Fitting an antibody to a bacterial RNA-binding protein

This site on a bacterial RNA-binding protein poses a mixed chemical problem. It presents a strand edge with backbone groups to pair, a nonpolar patch to cover, and acidic side chains that need water or a polar partner.

The target sequence is: MTTLAFALDGEYIELKSLLKLTDLVSSGGEAKVVIDDGQVTVDGQVETRKACKIRLGQVVEFAGTRILIEAP

The starting antibody Fv is: VH: EVQLLESGGGLVQPGGSLRLSCAASGFTFRKNVMSWVRQAPGKGLEWVSSIIDIDDSTYYADSVKGRFTISRDNSKNTLYLQMNSLRAEDTAVYYCARFPLVVPVGEPLEPVWGQGTTVTVSS VL: QAVLTQPASLSASPGASASLTCTLRSGISVGSYNIYWYQQKPGSPPQYLLRYYSDSDKQQGSGVPSRFSGSKDASANAGILLISGLQSEDEADYYCMIYRNYGDVFGGGTKLTVL

Structures and outcomes are computed rather than measured, so every verdict on binding is a prediction drawn from a modelled interface. Numbering runs sequentially along each chain. Antibody residues are marked VH (heavy) or VL (light), and unmarked residues belong to the target.

At the start, VH Leu101, VH Val103 and VH Val105 make backbone hydrogen bonds with Ala7, Ala5 and Thr3. VH Ile54 and VH Val102 cover the patch around Phe6, VH Arg30 and VH Lys31 pair with Asp23, and VL meets Asp9 and Pro72. Each design is made from, and compared with, the best so far, called the template.

1. Problem: VL Asn34 hydrogen-bonds to the backbone of Ala71 and Pro72, while VL Arg100 and VL Asn101 graze Asp9. What follows from VL Asn34 to Tyr, VL Arg100 to Val and VL Asn101 to Tyr? Solution: The design scores far below the template and has no reliable pose. Losing the small amide's hydrogen bonds may matter, but no mutation is tested alone.

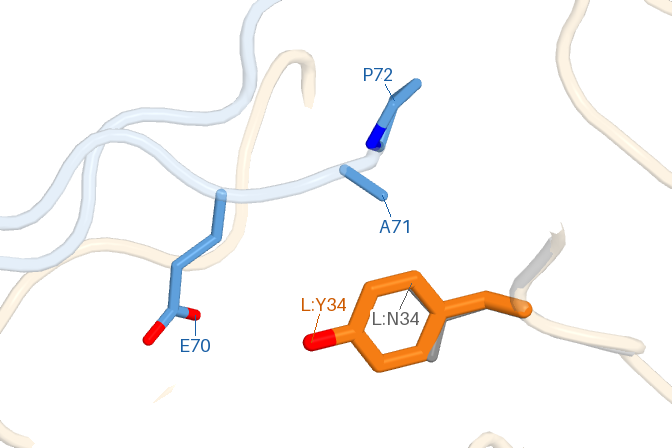
VL Asn34 to Tyr is laid onto the template's pose near Glu70, Ala71 and Pro72, with the old side chain gray, the new orange and the target blue. The close-ups each come from a single predicted structure, whose polar contacts are dashed; some don't hold up in repeat predictions, and the text doesn't count them.

2. Problem: VL Tyr99 rests against Pro72. What does VL Tyr99 to Lys do? Solution: It gives a better predicted binder, which becomes the template. The lysine still meets Pro72, VH Leu101 gains contact with Phe6, and VH Phe99 leaves Ala7 and Pro72. A positive charge may suit the neighborhood of Asp9 and the target's C-terminus, although no salt bridge appears.

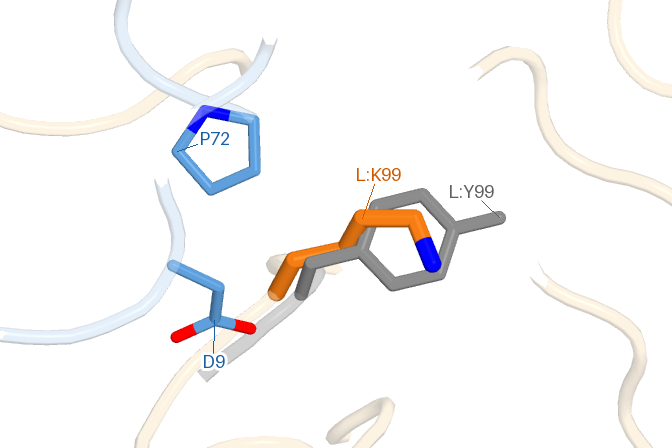
VL Tyr99 to Lys is shown with Asp9 and Pro72.

3. Problem: VH Pro104 touches Leu4, VH Val105 lies along Thr3 and Leu4, and VL Asn34 bonds to Ala71 and Pro72. How do VH Pro104 to Asp, VH Val105 to Trp and VL Asn34 to Met fare? Solution: The result is a far poorer predicted binder of uncertain placement. Charge beside a leucine, extra bulk and lost hydrogen bonds are all plausible costs.

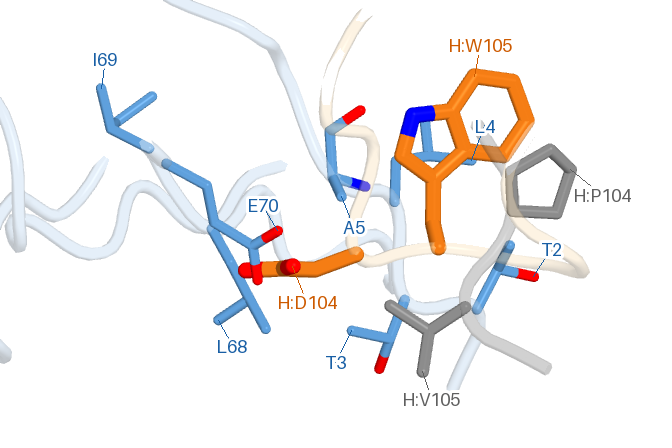
VH Val105 to Trp and VH Pro104 to Asp are laid onto the template's pose near Thr3, Leu4 and Leu68.

4. Problem: VH Pro100 skims Ala7, VL Lys99 meets Pro72, and VL Asn101 brushes Asp9. What about VH Pro100 to Thr, VL Lys99 to Arg and VL Asn101 to Tyr? Solution: Together they score far below the template, leaving no trustworthy contacts. Removing proline might loosen the strand-pairing loop, or the larger VL residues might crowd the interface.

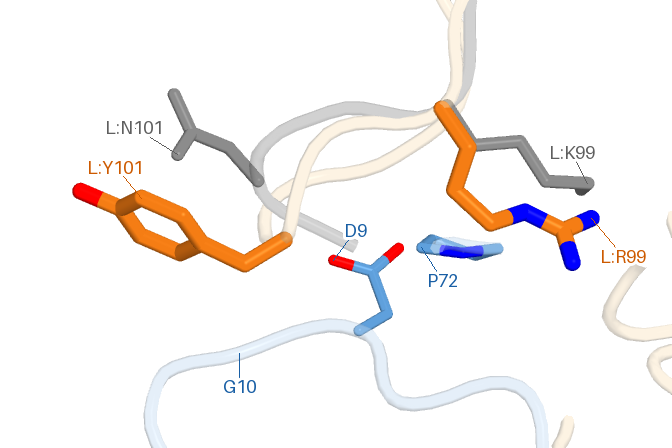
VL Asn101 to Tyr and VL Lys99 to Arg are laid onto the template's pose near Asp9, Gly10 and Pro72.

5. Problem: VH Arg30 forms a salt bridge with Asp23 and a hydrogen bond to the Lys20 backbone. What does VH Arg30 to Lys do? Solution: It scores about level with the template and is not kept. The salt bridge survives while the hydrogen bond goes, suggesting that charge is the more useful feature.

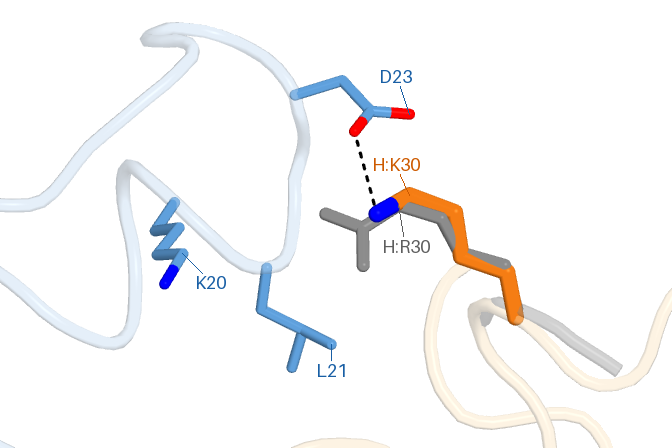
VH Arg30 to Lys is shown with Lys20, Leu21 and Asp23.

6. Problem: VH Val102 nestles against Leu4, Phe6 and Thr22, VH Leu109 has no lasting target contact, and VL Tyr53 touches Ala71. What comes of VH Val102 to Ile, VH Leu109 to Ala and VL Tyr53 to Arg? Solution: This design scores above the template and replaces it. The longer isoleucine also reaches Leu21, the arginine stays on Ala71, and the alanine remains uninvolved. Fuller packing or added positive charge near the target's acidic end could help, but the credit cannot be divided.

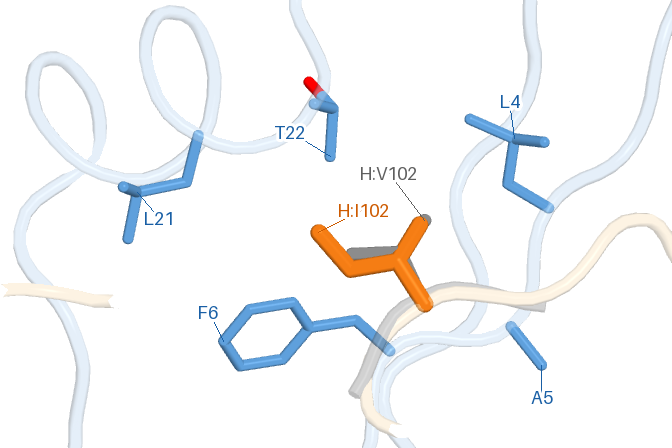
VH Val102 to Ile is shown with Leu4, Phe6, Leu21 and Thr22.

7. Problem: VH Leu101 contacts Phe6 and Ala7, VL Lys99 meets Pro72, and VL Tyr102 covers Asp9 and Gly10. How do VH Leu101 to Ile, VL Lys99 to Arg and VL Tyr102 to Ile fare? Solution: They make a much poorer predicted binder with no dependable pose. Isoleucine branches closer to the backbone than either residue it replaces, so shape may be at fault.

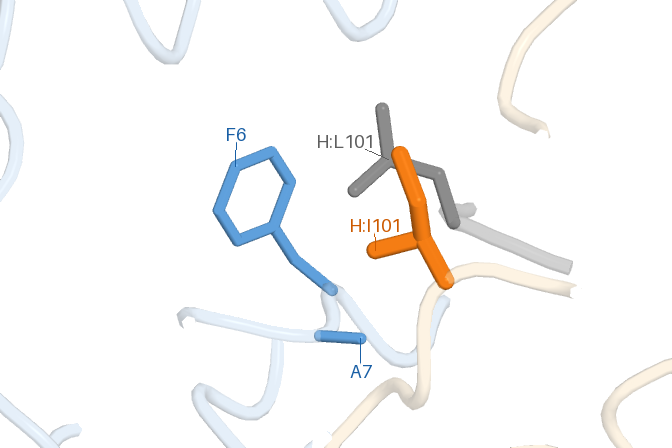
VH Leu101 to Ile is laid onto the template's pose near Phe6 and Ala7.

8. Problem: VH Pro104 touches Leu4, VH Val105 touches Thr3 and Leu4, and VL Asp104 has no steady target partner. What follows from VH Pro104 to Thr, VH Val105 to Ile and VL Asp104 to Lys? Solution: Predicted binding is about unchanged, and the template stays. Threonine still meets Leu4, while isoleucine leaves it but keeps the backbone bond to Thr3. That bond needs no particular side chain, which may explain the tolerance.

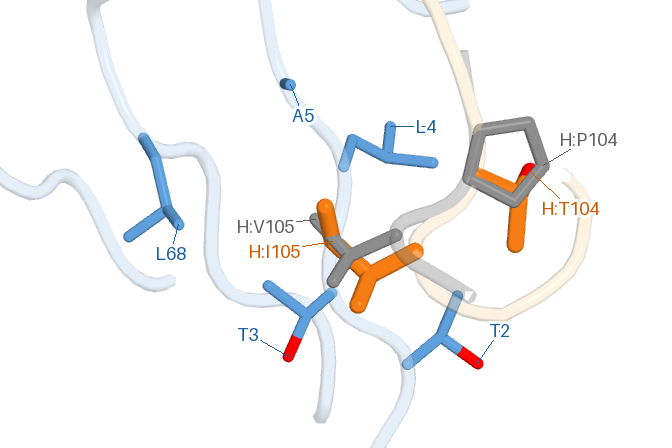
VH Val105 to Ile and VH Pro104 to Thr are shown with Thr3, Leu4 and Ala5.

9. Problem: VH Arg30 and VH Lys31 both pair with Asp23, and VL Asn101 grazes Asp9. What about VH Arg30 to Gly, VH Lys31 to Arg and VL Asn101 to Thr? Solution: The design scores far below the template and cannot be placed with confidence. Glycine cannot supply a salt bridge, which is one possible cause.

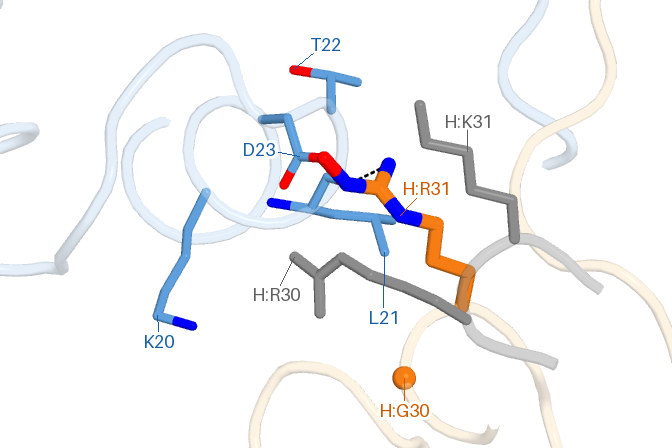
VH Lys31 to Arg and VH Arg30 to Gly are shown with Lys20, Thr22 and Asp23.

10. Problem: VH Lys31 pairs with Asp23, VH Ile102 covers Leu4, Phe6, Leu21 and Thr22, and VL Asn101 brushes Asp9. What comes of VH Lys31 to Arg, VH Ile102 to Gln and VL Asn101 to Trp? Solution: A far poorer predicted binder results, its pose unresolved. Burying a polar amide in the nonpolar patch is probably costly, though the other mutations may contribute.

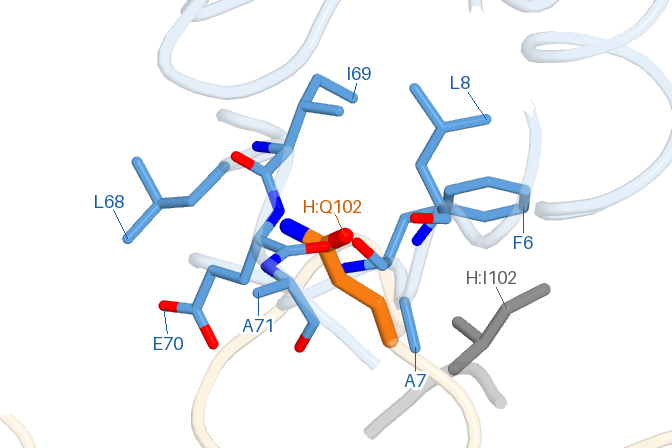
VH Ile102 to Gln is laid onto the template's pose, with Phe6, Ala7 and Leu68 drawn.

11. Problem: VL Tyr102 lies over Asp9 and Gly10, and its backbone bonds to Asp9. What does VL Tyr102 to His do? Solution: It scores below the template. Histidine keeps the bond and the contact with Asp9 but misses Gly10, and VL Tyr36 loses Pro72. The smaller ring seems to cover this loop less well.

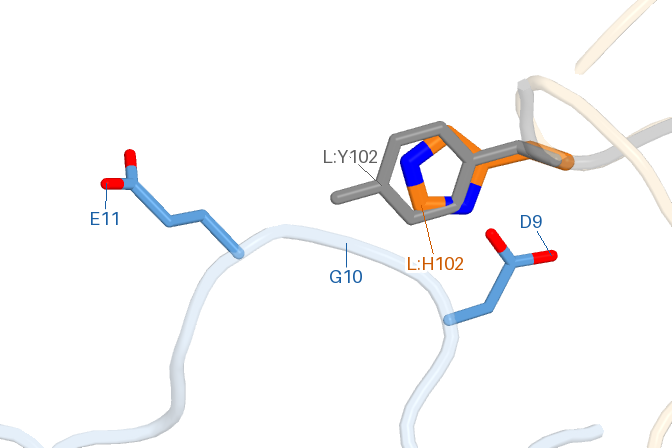
VL Tyr102 to His is shown with Asp9, Gly10 and Glu11.

12. Problem: VH Arg30 engages Lys20 and Asp23, VH Leu101 touches Phe6 and bonds to Ala7, and VH Val103 bonds to Ala5. How do VH Arg30 to Tyr, VH Leu101 to Trp and VH Val103 to Tyr fare? Solution: They score far below the template. The pose shifts, VH Tyr30 and VH Trp101 find no stable contact, and VH Tyr103 only skims Leu4 and Ala5. The salt bridge and both strand bonds at these positions vanish, perhaps because large rings keep the backbones apart.

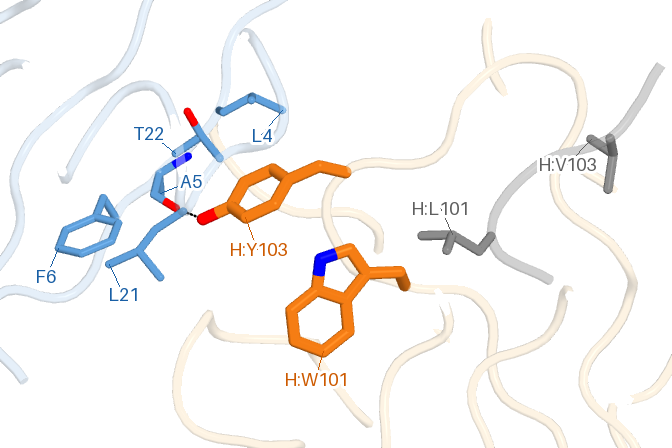
VH Leu101 to Trp and VH Val103 to Tyr appear near Leu4, Ala5 and Phe6, with the template laid onto the new pose.

13. Problem: VH Leu101 and VH Val105 bond to Ala7 and Thr3, VL Arg100 grazes Asp9, and VL Tyr102 covers Asp9 and Gly10. What follows from VH Leu101 to Phe, VH Val105 to Leu, VL Arg100 to Asn and VL Tyr102 to Met? Solution: This is a much poorer predicted binder, without a credible pose. The strand-pairing residues stay nonpolar, so their shape or the VL mutations may be responsible.

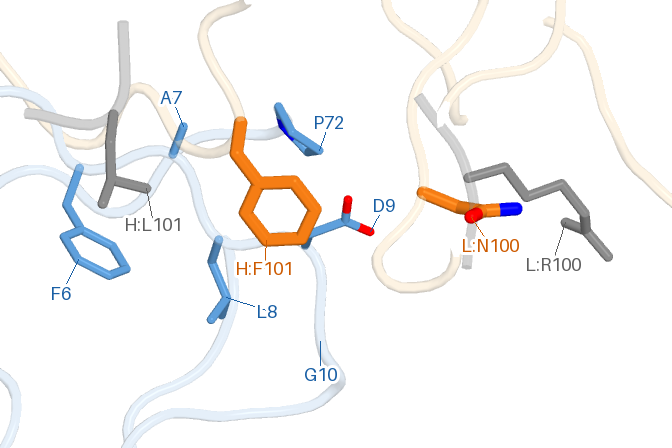
VH Leu101 to Phe and VL Arg100 to Asn are laid onto the template's pose near Phe6, Ala7 and Asp9.

14. Problem: VH Arg30 engages Lys20 and Asp23, VH Asp55 has no regular target contact, and VL Lys99 meets Pro72. What about VH Arg30 to Lys, VH Asp55 to Gly and VL Lys99 to Tyr? Solution: The combination scores far below the template. VH Lys30 keeps the salt bridge and VL Tyr99 touches Pro72, but VH Phe99 returns to Pro72 and VH Leu101 stops packing against Phe6 and Ala7. This largely reverses design 2, which points to the tyrosine, though the glycine may add to the loss.

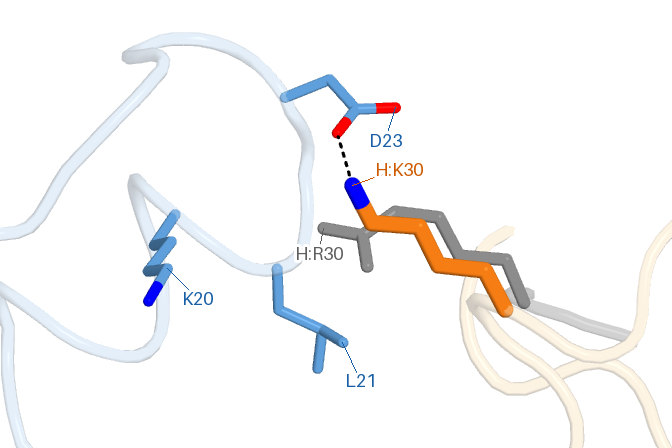
VH Arg30 to Lys is shown beside Lys20, Leu21 and Asp23.

15. Problem: VH Arg30 pairs with Asp23, VH Ile54 leans on Phe6 and Leu21, and VL Tyr102 covers Asp9 and Gly10. What comes of VH Arg30 to Lys, VH Ile54 to Val and VL Tyr102 to Lys? Solution: They yield a far poorer predicted binder whose placement is unclear. Since the first mutation is neutral alone, trimmed nonpolar packing and the missing ring are likelier causes.

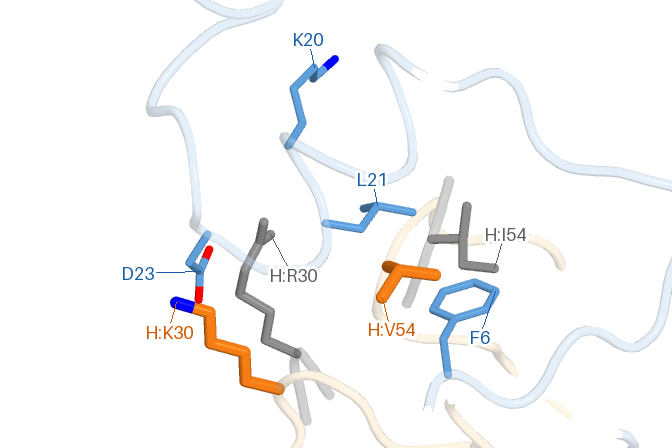
VH Ile54 to Val and VH Arg30 to Lys are laid onto the template's pose near Phe6, Leu21 and Asp23.

16. Problem: VH Arg30 engages Lys20 and Asp23, VH Ile52 and VH Asp55 lack steady target contacts, and VH Ile102 covers the patch around Phe6. How do VH Arg30 to Lys, VH Ile52 to Val, VH Asp55 to Glu and VH Ile102 to Val fare? Solution: The design is a better predicted binder and becomes the template. VH Lys30 holds Asp23, VH Glu55 just reaches Ser17, and VH Val52 stays out of contact. VH Val102 keeps Leu4, Leu21 and Thr22 but releases Phe6. VH Lys31 gains Thr22, while VH Leu101 loses its packing against Ala7. These small exchanges do not clearly explain the gain.

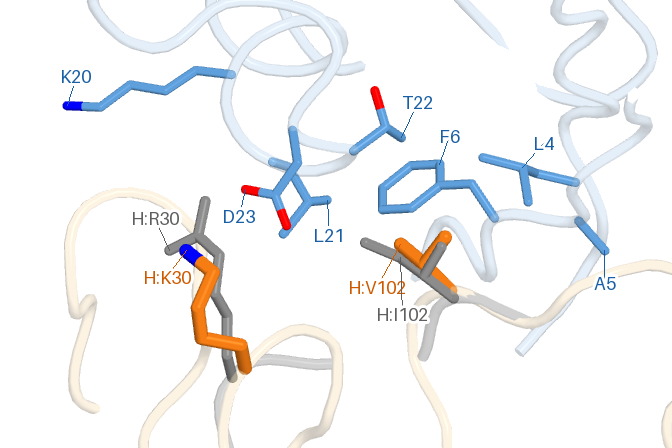
VH Ile102 to Val and VH Arg30 to Lys are shown with Leu4, Phe6, Leu21, Thr22 and Asp23.

17. Problem: VH Leu101 now presses against Phe6 and Leu21 while its backbone bonds to Ala7. What does VH Leu101 to His do? Solution: This mutation alone scores far below the template and leaves no reliable pose. A flat, polar ring probably suits this spot poorly. Designs carrying Ile, Phe or Trp here also fare badly, hinting that leucine's shape matters too.

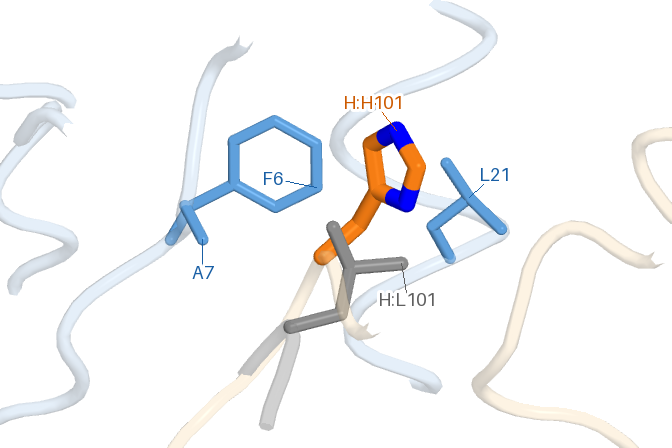
VH Leu101 to His is shown with Phe6, Ala7 and Leu21.

18. Problem: VH Asp53, VH Ile54 and VH Val102 all touch Leu21 in the nonpolar patch, and VL Tyr36 rests on Pro72. What follows from VH Asp53 to Phe, VH Ile54 to Tyr, VH Val102 to Asn and VL Tyr36 to Leu? Solution: The outcome is a much poorer predicted binder with no settled pose. The new rings may crowd the patch, and asparagine brings it an amide that is costly to bury.

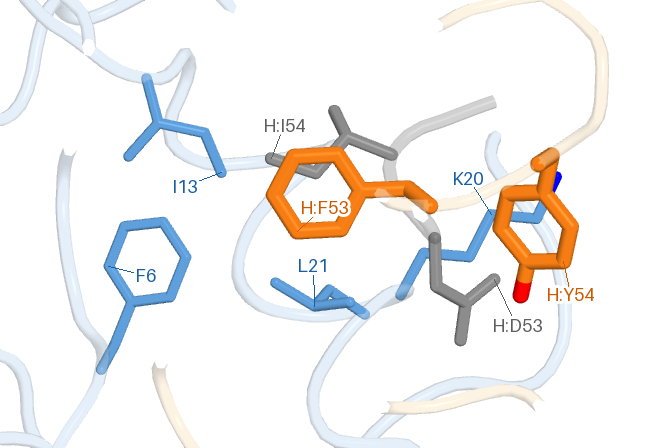
VH Ile54 to Tyr and VH Asp53 to Phe are laid onto the template's pose near Phe6, Ile13 and Leu21.

Design 16 is the best overall and scores far above the start. It carries VH Arg30 to Lys, VH Ile52 to Val, VH Asp55 to Glu, VH Leu109 to Ala, VL Tyr53 to Arg and VL Tyr99 to Lys.

Its sequence is: VH: EVQLLESGGGLVQPGGSLRLSCAASGFTFKKNVMSWVRQAPGKGLEWVSSIVDIEDSTYYADSVKGRFTISRDNSKNTLYLQMNSLRAEDTAVYYCARFPLVVPVGEPAEPVWGQGTTVTVSS VL: QAVLTQPASLSASPGASASLTCTLRSGISVGSYNIYWYQQKPGSPPQYLLRYRSDSDKQQGSGVPSRFSGSKDASANAGILLISGLQSEDEADYYCMIKRNYGDVFGGGTKLTVL

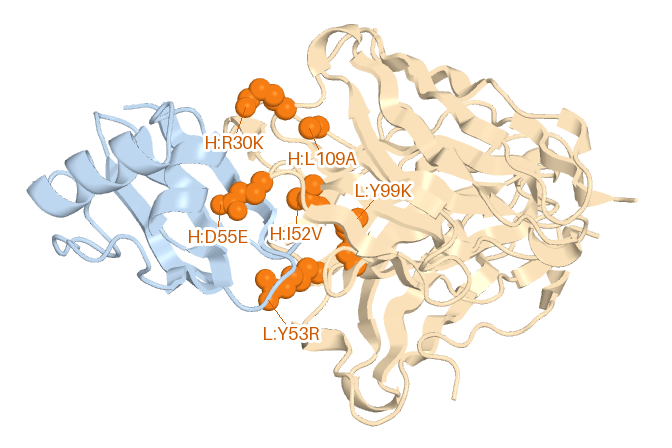
The whole final complex shows the target in pale blue and the antibody in pale orange, with side chains that differ from the start as orange spheres.

The predictions favor a binder that pairs VH 101, 103 and 105 with the target's strand edge and covers the adjacent patch with aliphatic side chains: leucine at VH 101, valine or isoleucine at VH 102, and isoleucine at VH 54. Around that core, they favor positive charges at VH 30 and 31 for Asp23, lysine over tyrosine at VL 99, and tyrosine over histidine at VL 102. VL Asn34 and VL Tyr36 hold Pro72 in the best design, while VH 104 and 105 tolerate modest change.

The clearest thing to avoid is histidine at VH 101. Large rings along the paired strand and polar amides at VH 102 also look unfavorable, although that evidence comes only from combined mutations.